Designing a minibinder against an archaeal glutaredoxin

The target is a glutaredoxin from unclassified Euryarchaeota.

Target sequence: MFTDLLEQHQGNFLVFTGRFCGYCTAAKRLLTQKELPFVEVSFDENPADLRDEVVQATMHRTVPVIFDIRGEERIFIGGFDELSKYPING

Starting binder: NNLMNKKKKRVKKELKKILKKLGVSESYADEVLDAVVEMVENAPDRPVPDIIALYAAEDVQKEVLGVPLSEKQLKELAKELKKQIKILQQ

Here is the predicted structure of the unmutated complex.
Amino acid sequence: MFTDLLEQHQGNFLVFTGRFCGYCTAAKRLLTQKELPFVEVSFDENPADLRDEVVQATMHRTVPVIFDIRGEERIFIGGFDELSKYPING
Amino acid sequence: NNLMNKKKKRVKKELKKILKKLGVSESYADEVLDAVVEMVENAPDRPVPDIIALYAAEDVQKEVLGVPLSEKQLKELAKELKKQIKILQQ
């Protein structure tokens, strides 16, 4: 499930979110403001196994969980703090 | 656990007060409490600056209350949510 999402959404940032998540909103607004492509995947709209897979792969237990998969490399960024410091390719 | 249940009871009491102040039914208190718990679970040890609290208030207005709030009312709700999130984070 998780690896399929990485393949399916290649070309975007991939943002895993939860319901009632202020930092998720902040992350999406940051990406929108920078005109960067992203796809949101809500843990609340998917089977619970998805969250377990993402936590197992990243050891990141909180939301948002953010990947840069715009290129061939699948880069795990982290959460909002890491995104805010993330160097956008230029 | 007994400590968390005591905190939730205290938080619910304060949530009833803010709902009354906003002119919204106090019957939403349980759903708003559930939303606050979910916010803590999504970011258990993260700070809640004013902008994040405002996003949380917007989420509560949209997902729980379903009625419009003025900018002033949203800021009042955000201030209260920030306090209650901090209580549940400890």

All structures and binding effects described here come from prediction, not from measurement.

The first mutant carries Ile52→Ser, in the binder's third helix, and computed binding goes down sharply from the starting design, our initial reference. Ile52 rests against the target's Gly22 and Tyr23. With serine, the binder cannot be placed reliably on the target, which suggests that this patch needs a larger, nonpolar side chain.

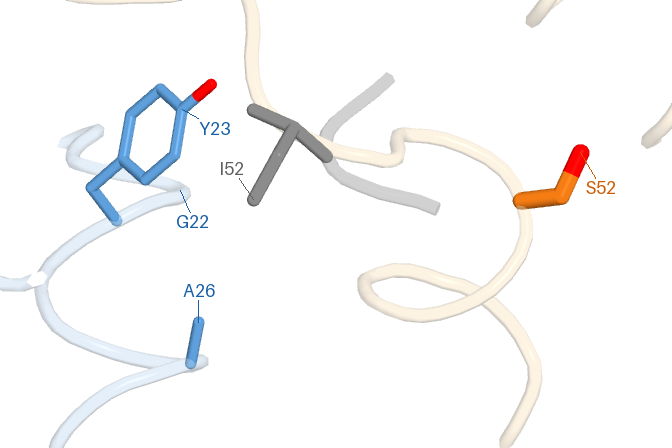
Ile52→Ser overlaid on the reference pose, with the old side chain gray, the new one orange, and target Gly22, Tyr23 and Ala26 blue. The close-ups each come from a single predicted structure, whose polar contacts are dashed; the discussion ignores those that don't recur across predictions.

Glu38→Gln, in the second helix, has a large positive predicted effect. The glutamate touches target Arg19 and Phe20, but its negative charge sits close to that of target Asp44. Glutamine keeps the Phe20 contact and hydrogen bonds to Asp44, probably turning a repulsion into an attraction. This mutant becomes the reference.

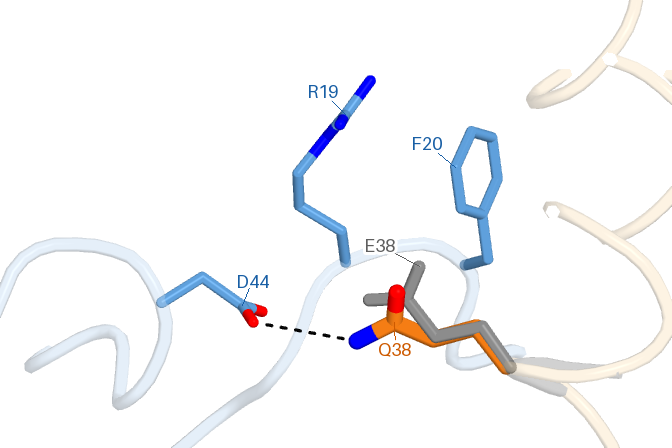
Glu38→Gln with target Arg19, Phe20 and Asp44.

With Asn42→Phe, one turn along the same helix, the modelled interaction gets much weaker. Asn42 hydrogen bonds to the target backbone at Arg19, Phe20 and Val63, and lies against Cys21 and Val63. Phenylalanine touches target Gly18, Cys21 and Val63, but the hydrogen bonds are gone, and nonpolar contact seems a poor substitute.

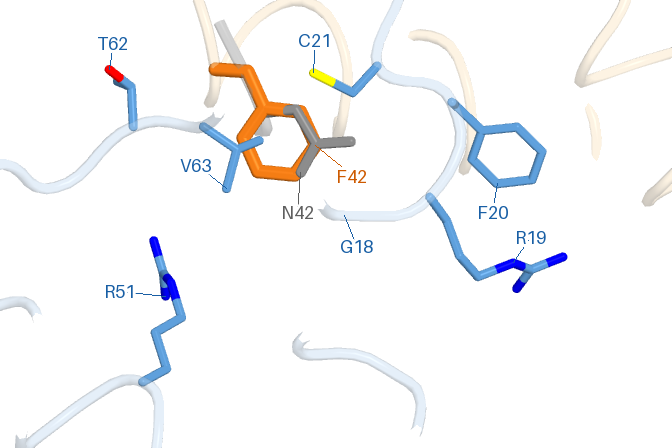
Asn42→Phe among target residues including Gly18, Arg19, Phe20, Cys21 and Val63.

Gln38→Arg is expected to help. The side chain still leans on target Phe20, and the hydrogen bond to Asp44 becomes a salt bridge in this model. Going from negative to neutral to positive has paid at each step, as one might expect beside an acidic residue. Arg38 is carried forward.

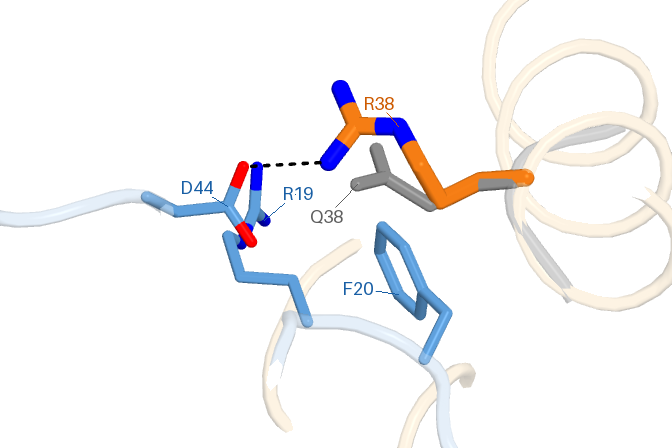
Gln38→Arg with target Arg19, Phe20 and Asp44.

Tyr28→Leu, earlier in the second helix, leaves computed binding about the same. Neither side chain makes a lasting contact with the target, which probably explains the indifference. The reference keeps Tyr28.

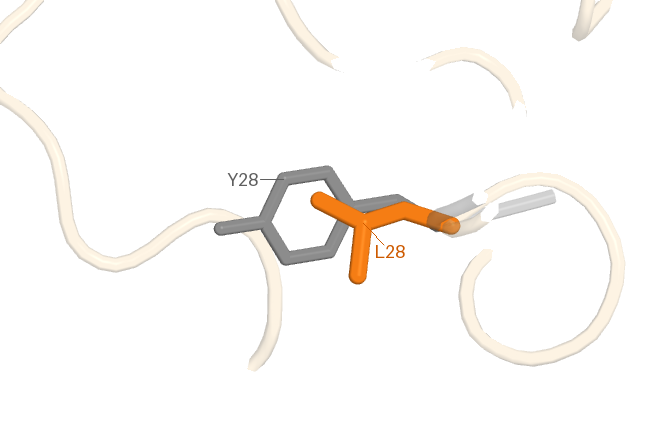
Tyr28→Leu, with no target residue near enough to draw.

Arg46→Lys, in the loop between the second and third helices, is superior by the score. Both residues lie against target Tyr23 and form a salt bridge with target Asp81, so the contacts do not explain the gain. Lys46 joins Arg38 in the reference.

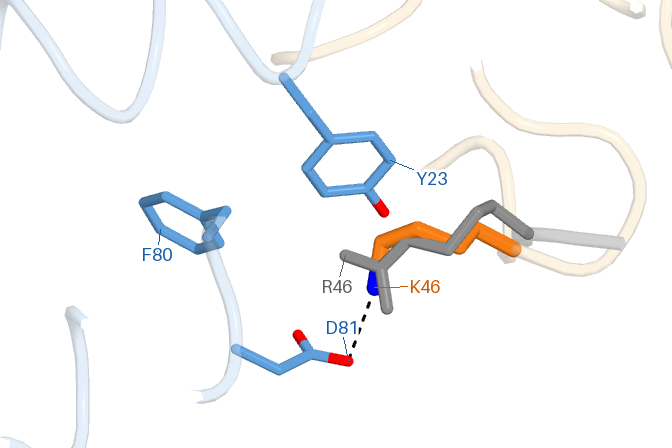
Arg46→Lys with target Tyr23, Phe80 and Asp81.

At the same position, Lys46→Asn has a strongly negative predicted effect. The short, neutral asparagine holds on to neither Tyr23 nor Asp81 of the target, and binder Pro47 loses its backbone hydrogen bond to Tyr23. Binder Ala43 now touches that tyrosine and Asn42 gains a backbone bond to target Val63, but these apparently cannot make up for a long, positive side chain.

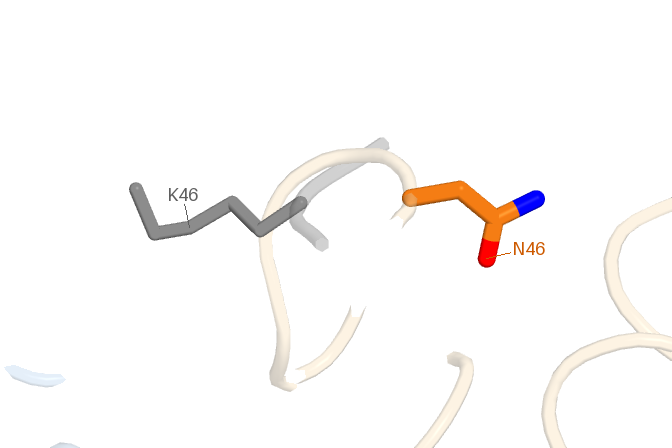
Lys46→Asn, with the old binder overlaid on the new pose and no target residue near enough to draw.

Ala35→Val, in the second helix, is expected to hurt a great deal. Either residue touches target Phe20, but with valine present, binder Val64 loses its own contact with the ring. The branched side chain may crowd a snug pocket, so extra hydrophobic bulk is no guarantee of a better fit.

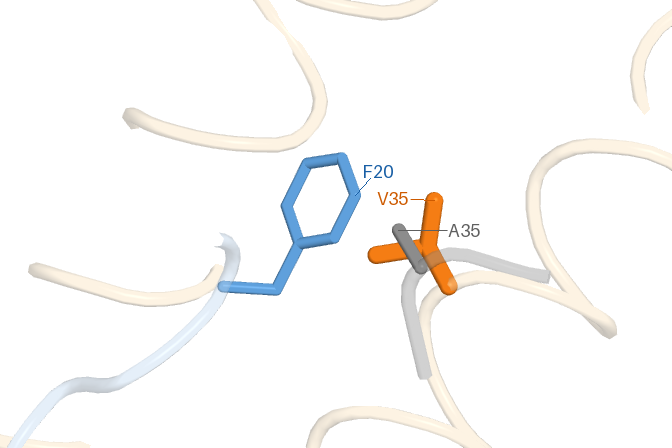
Ala35→Val beside target Phe20.

After Tyr55→Ile, in the third helix, the modelled interaction is essentially unchanged. Tyrosine lies along a target helix, over Gly22, Thr25, Ala26 and Arg29, and isoleucine reaches all but Ala26. An aromatic ring seems unnecessary for covering this surface, though Tyr55 stays in the reference.

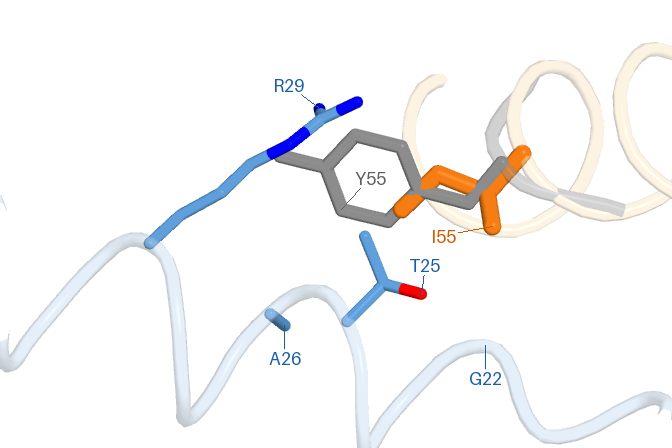
Tyr55→Ile with target Gly22, Thr25, Ala26 and Arg29.

Glu63→Tyr, further along that helix, is inferior by the score. The glutamate forms a salt bridge with target Arg19 and touches Phe20, whereas tyrosine touches both without pairing charges. Binder Asp59 gains a hydrogen bond to the Phe20 backbone, while binder Pro44 leaves target Thr62. The missing salt bridge is a plausible cause of the decline.

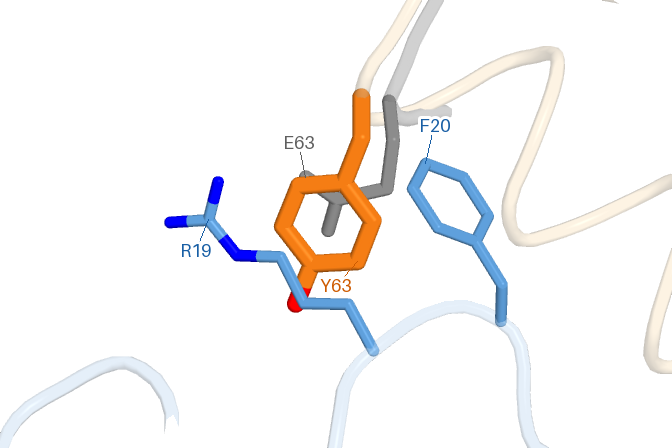
Glu63→Tyr with target Arg19 and Phe20.

Asn42→Ser sends computed binding far down. Serine can form hydrogen bonds, but here it makes neither of asparagine's bonds to the target backbone and only grazes Phe20, Cys21, Thr62 and Val63. It is probably too short for the job.

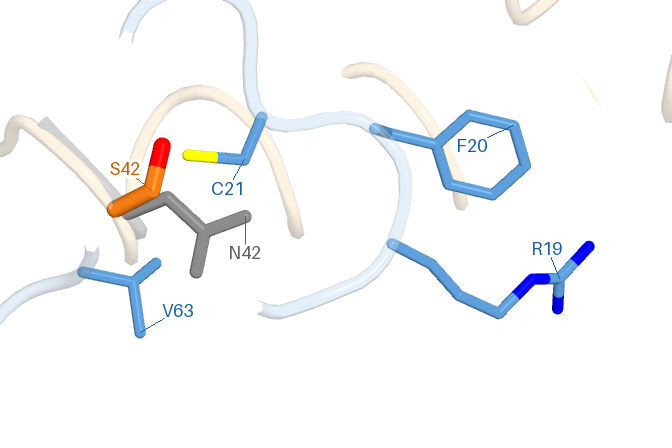
Asn42→Ser with target Arg19, Phe20, Cys21 and Val63.

With Asn42→Asp, the modelled interaction also gets much weaker. Aspartate has nearly the shape of asparagine, yet it loses the bonds to the target backbone and merely brushes Cys21, Thr62 and Val63. Binder Pro44, Pro47 and Glu63 lose contacts too, although Val60 gains one with target Phe20. The site likely needs the amide's hydrogen bond donor, which a charged carboxylate lacks.

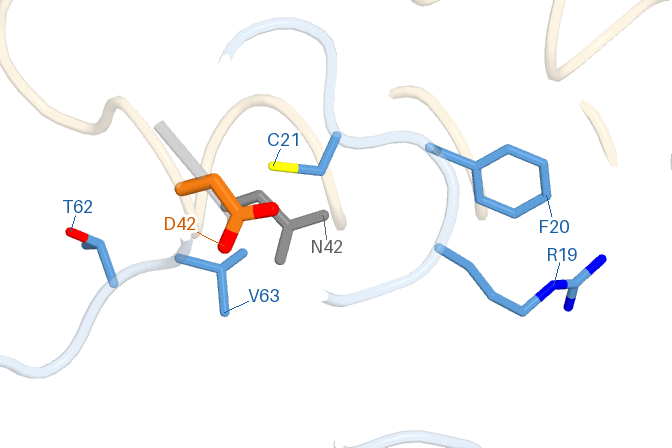
Asn42→Asp with target Arg19, Phe20, Cys21, Thr62 and Val63.

For Pro49→Tyr, in the binder's loop, the predicted effect is large and negative. Both residues only skim target Tyr23, so the contacts offer no explanation. Proline restricts the backbone and may help hold the loop in shape.

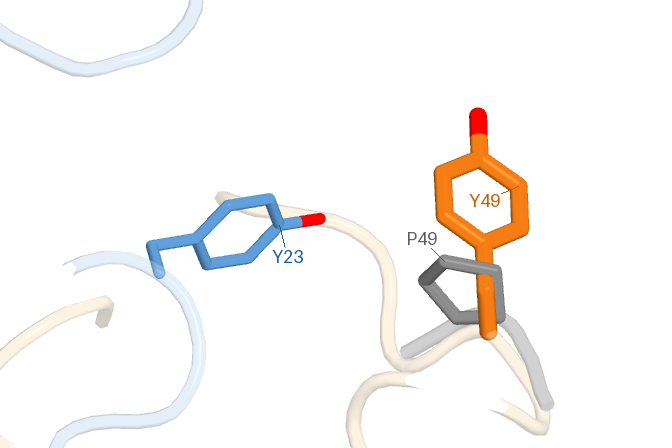
Pro49→Tyr beside target Tyr23.

Val64→Ala, in the third helix, is far inferior by the score. Alanine still touches target Phe20, and binder Val60 joins it, but Arg38 loses the ring. Binder Asn42 also trades its hydrogen bonds to the Arg19 and Phe20 backbone for one to target Val63. Valine's bulk may seat Phe20 so that these other contacts line up.

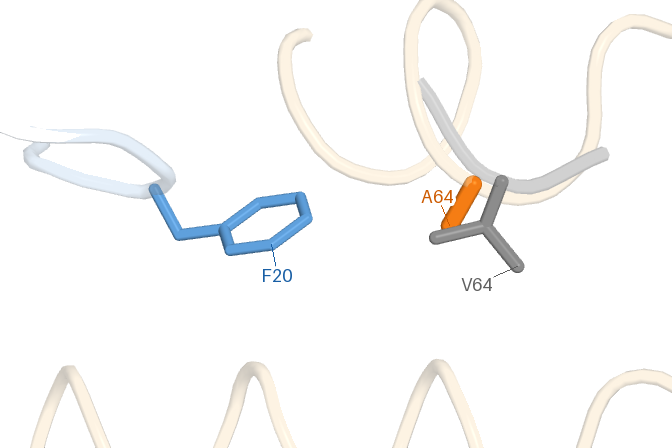
Val64→Ala beside target Phe20.

Asn42→Phe comes up again, now alongside Arg38 and Lys46, and computed binding again goes down steeply. This time the residue touches target Gly18, Phe43, Asp44, Arg51 and Val63, with a bond between its backbone and that of Val63. The hydrogen bonds to Arg19 and Phe20 vanish, however, and binder Arg38 and Pro44 lose Phe20 and Thr62 respectively. Reaching more of the target does not appear to replace a precise polar fit.

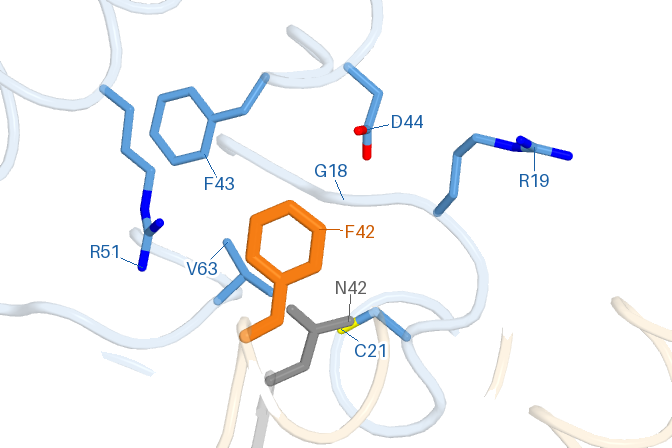
Asn42→Phe among target residues including Gly18, Phe43, Asp44, Arg51 and Val63.

Arg38→Ala is expected to hurt badly. Both residues touch target Phe20, and binder Tyr55 even gains a hydrogen bond to target Arg29. The salt bridge from Arg38 to Asp44 is not a steady feature of the current reference, so the contacts alone do not explain the drop. Arginine may cover more of the ring or attract Asp44 from a distance.

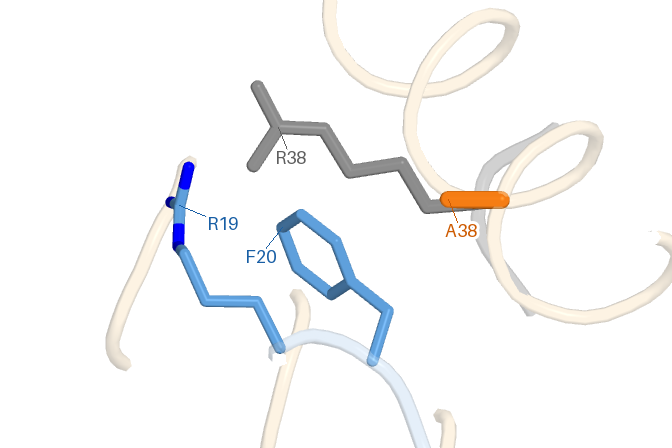
Arg38→Ala with target Arg19 and Phe20.

The best design overall carries Glu38→Arg/Arg46→Lys. Its computed binding is far above that of the starting design, and its interface is predicted with confidence.

Final binder: NNLMNKKKKRVKKELKKILKKLGVSESYADEVLDAVVRMVENAPDKPVPDIIALYAAEDVQKEVLGVPLSEKQLKELAKELKKQIKILQQ

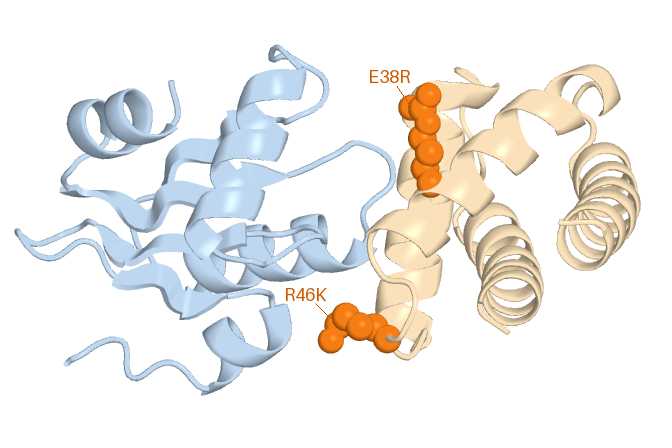
The final complex, with the target pale blue, the binder pale orange, and the Glu38→Arg/Arg46→Lys side chains as orange spheres.

The predictions favor a binder that closely surrounds target Phe20, here with positions 35, 38, 39, 59, 63 and 64. Size appears to matter in both directions, since alanine is preferred to valine at 35 and valine to alanine at 64. Next to this pocket they favor asparagine at 42, bonded to the target backbone at Arg19 and Phe20. Serine, aspartate and phenylalanine are all expected to hurt greatly there.

Around target Gly22 and Tyr23, the models favor the binder's nonpolar Ile52 and a loop that keeps Pro49 and the backbone bond from Pro47. Position 55 accepts either tyrosine or isoleucine. Charges do best when they complement the target: arginine at 38 near Asp44, lysine at 46 against Asp81, and glutamate at 63 against Arg19. By these predictions, the things to avoid are an acid facing Asp44, short side chains at 38 or 46, a small polar residue at 52, and any replacement that disturbs the hydrogen bonds of Asn42.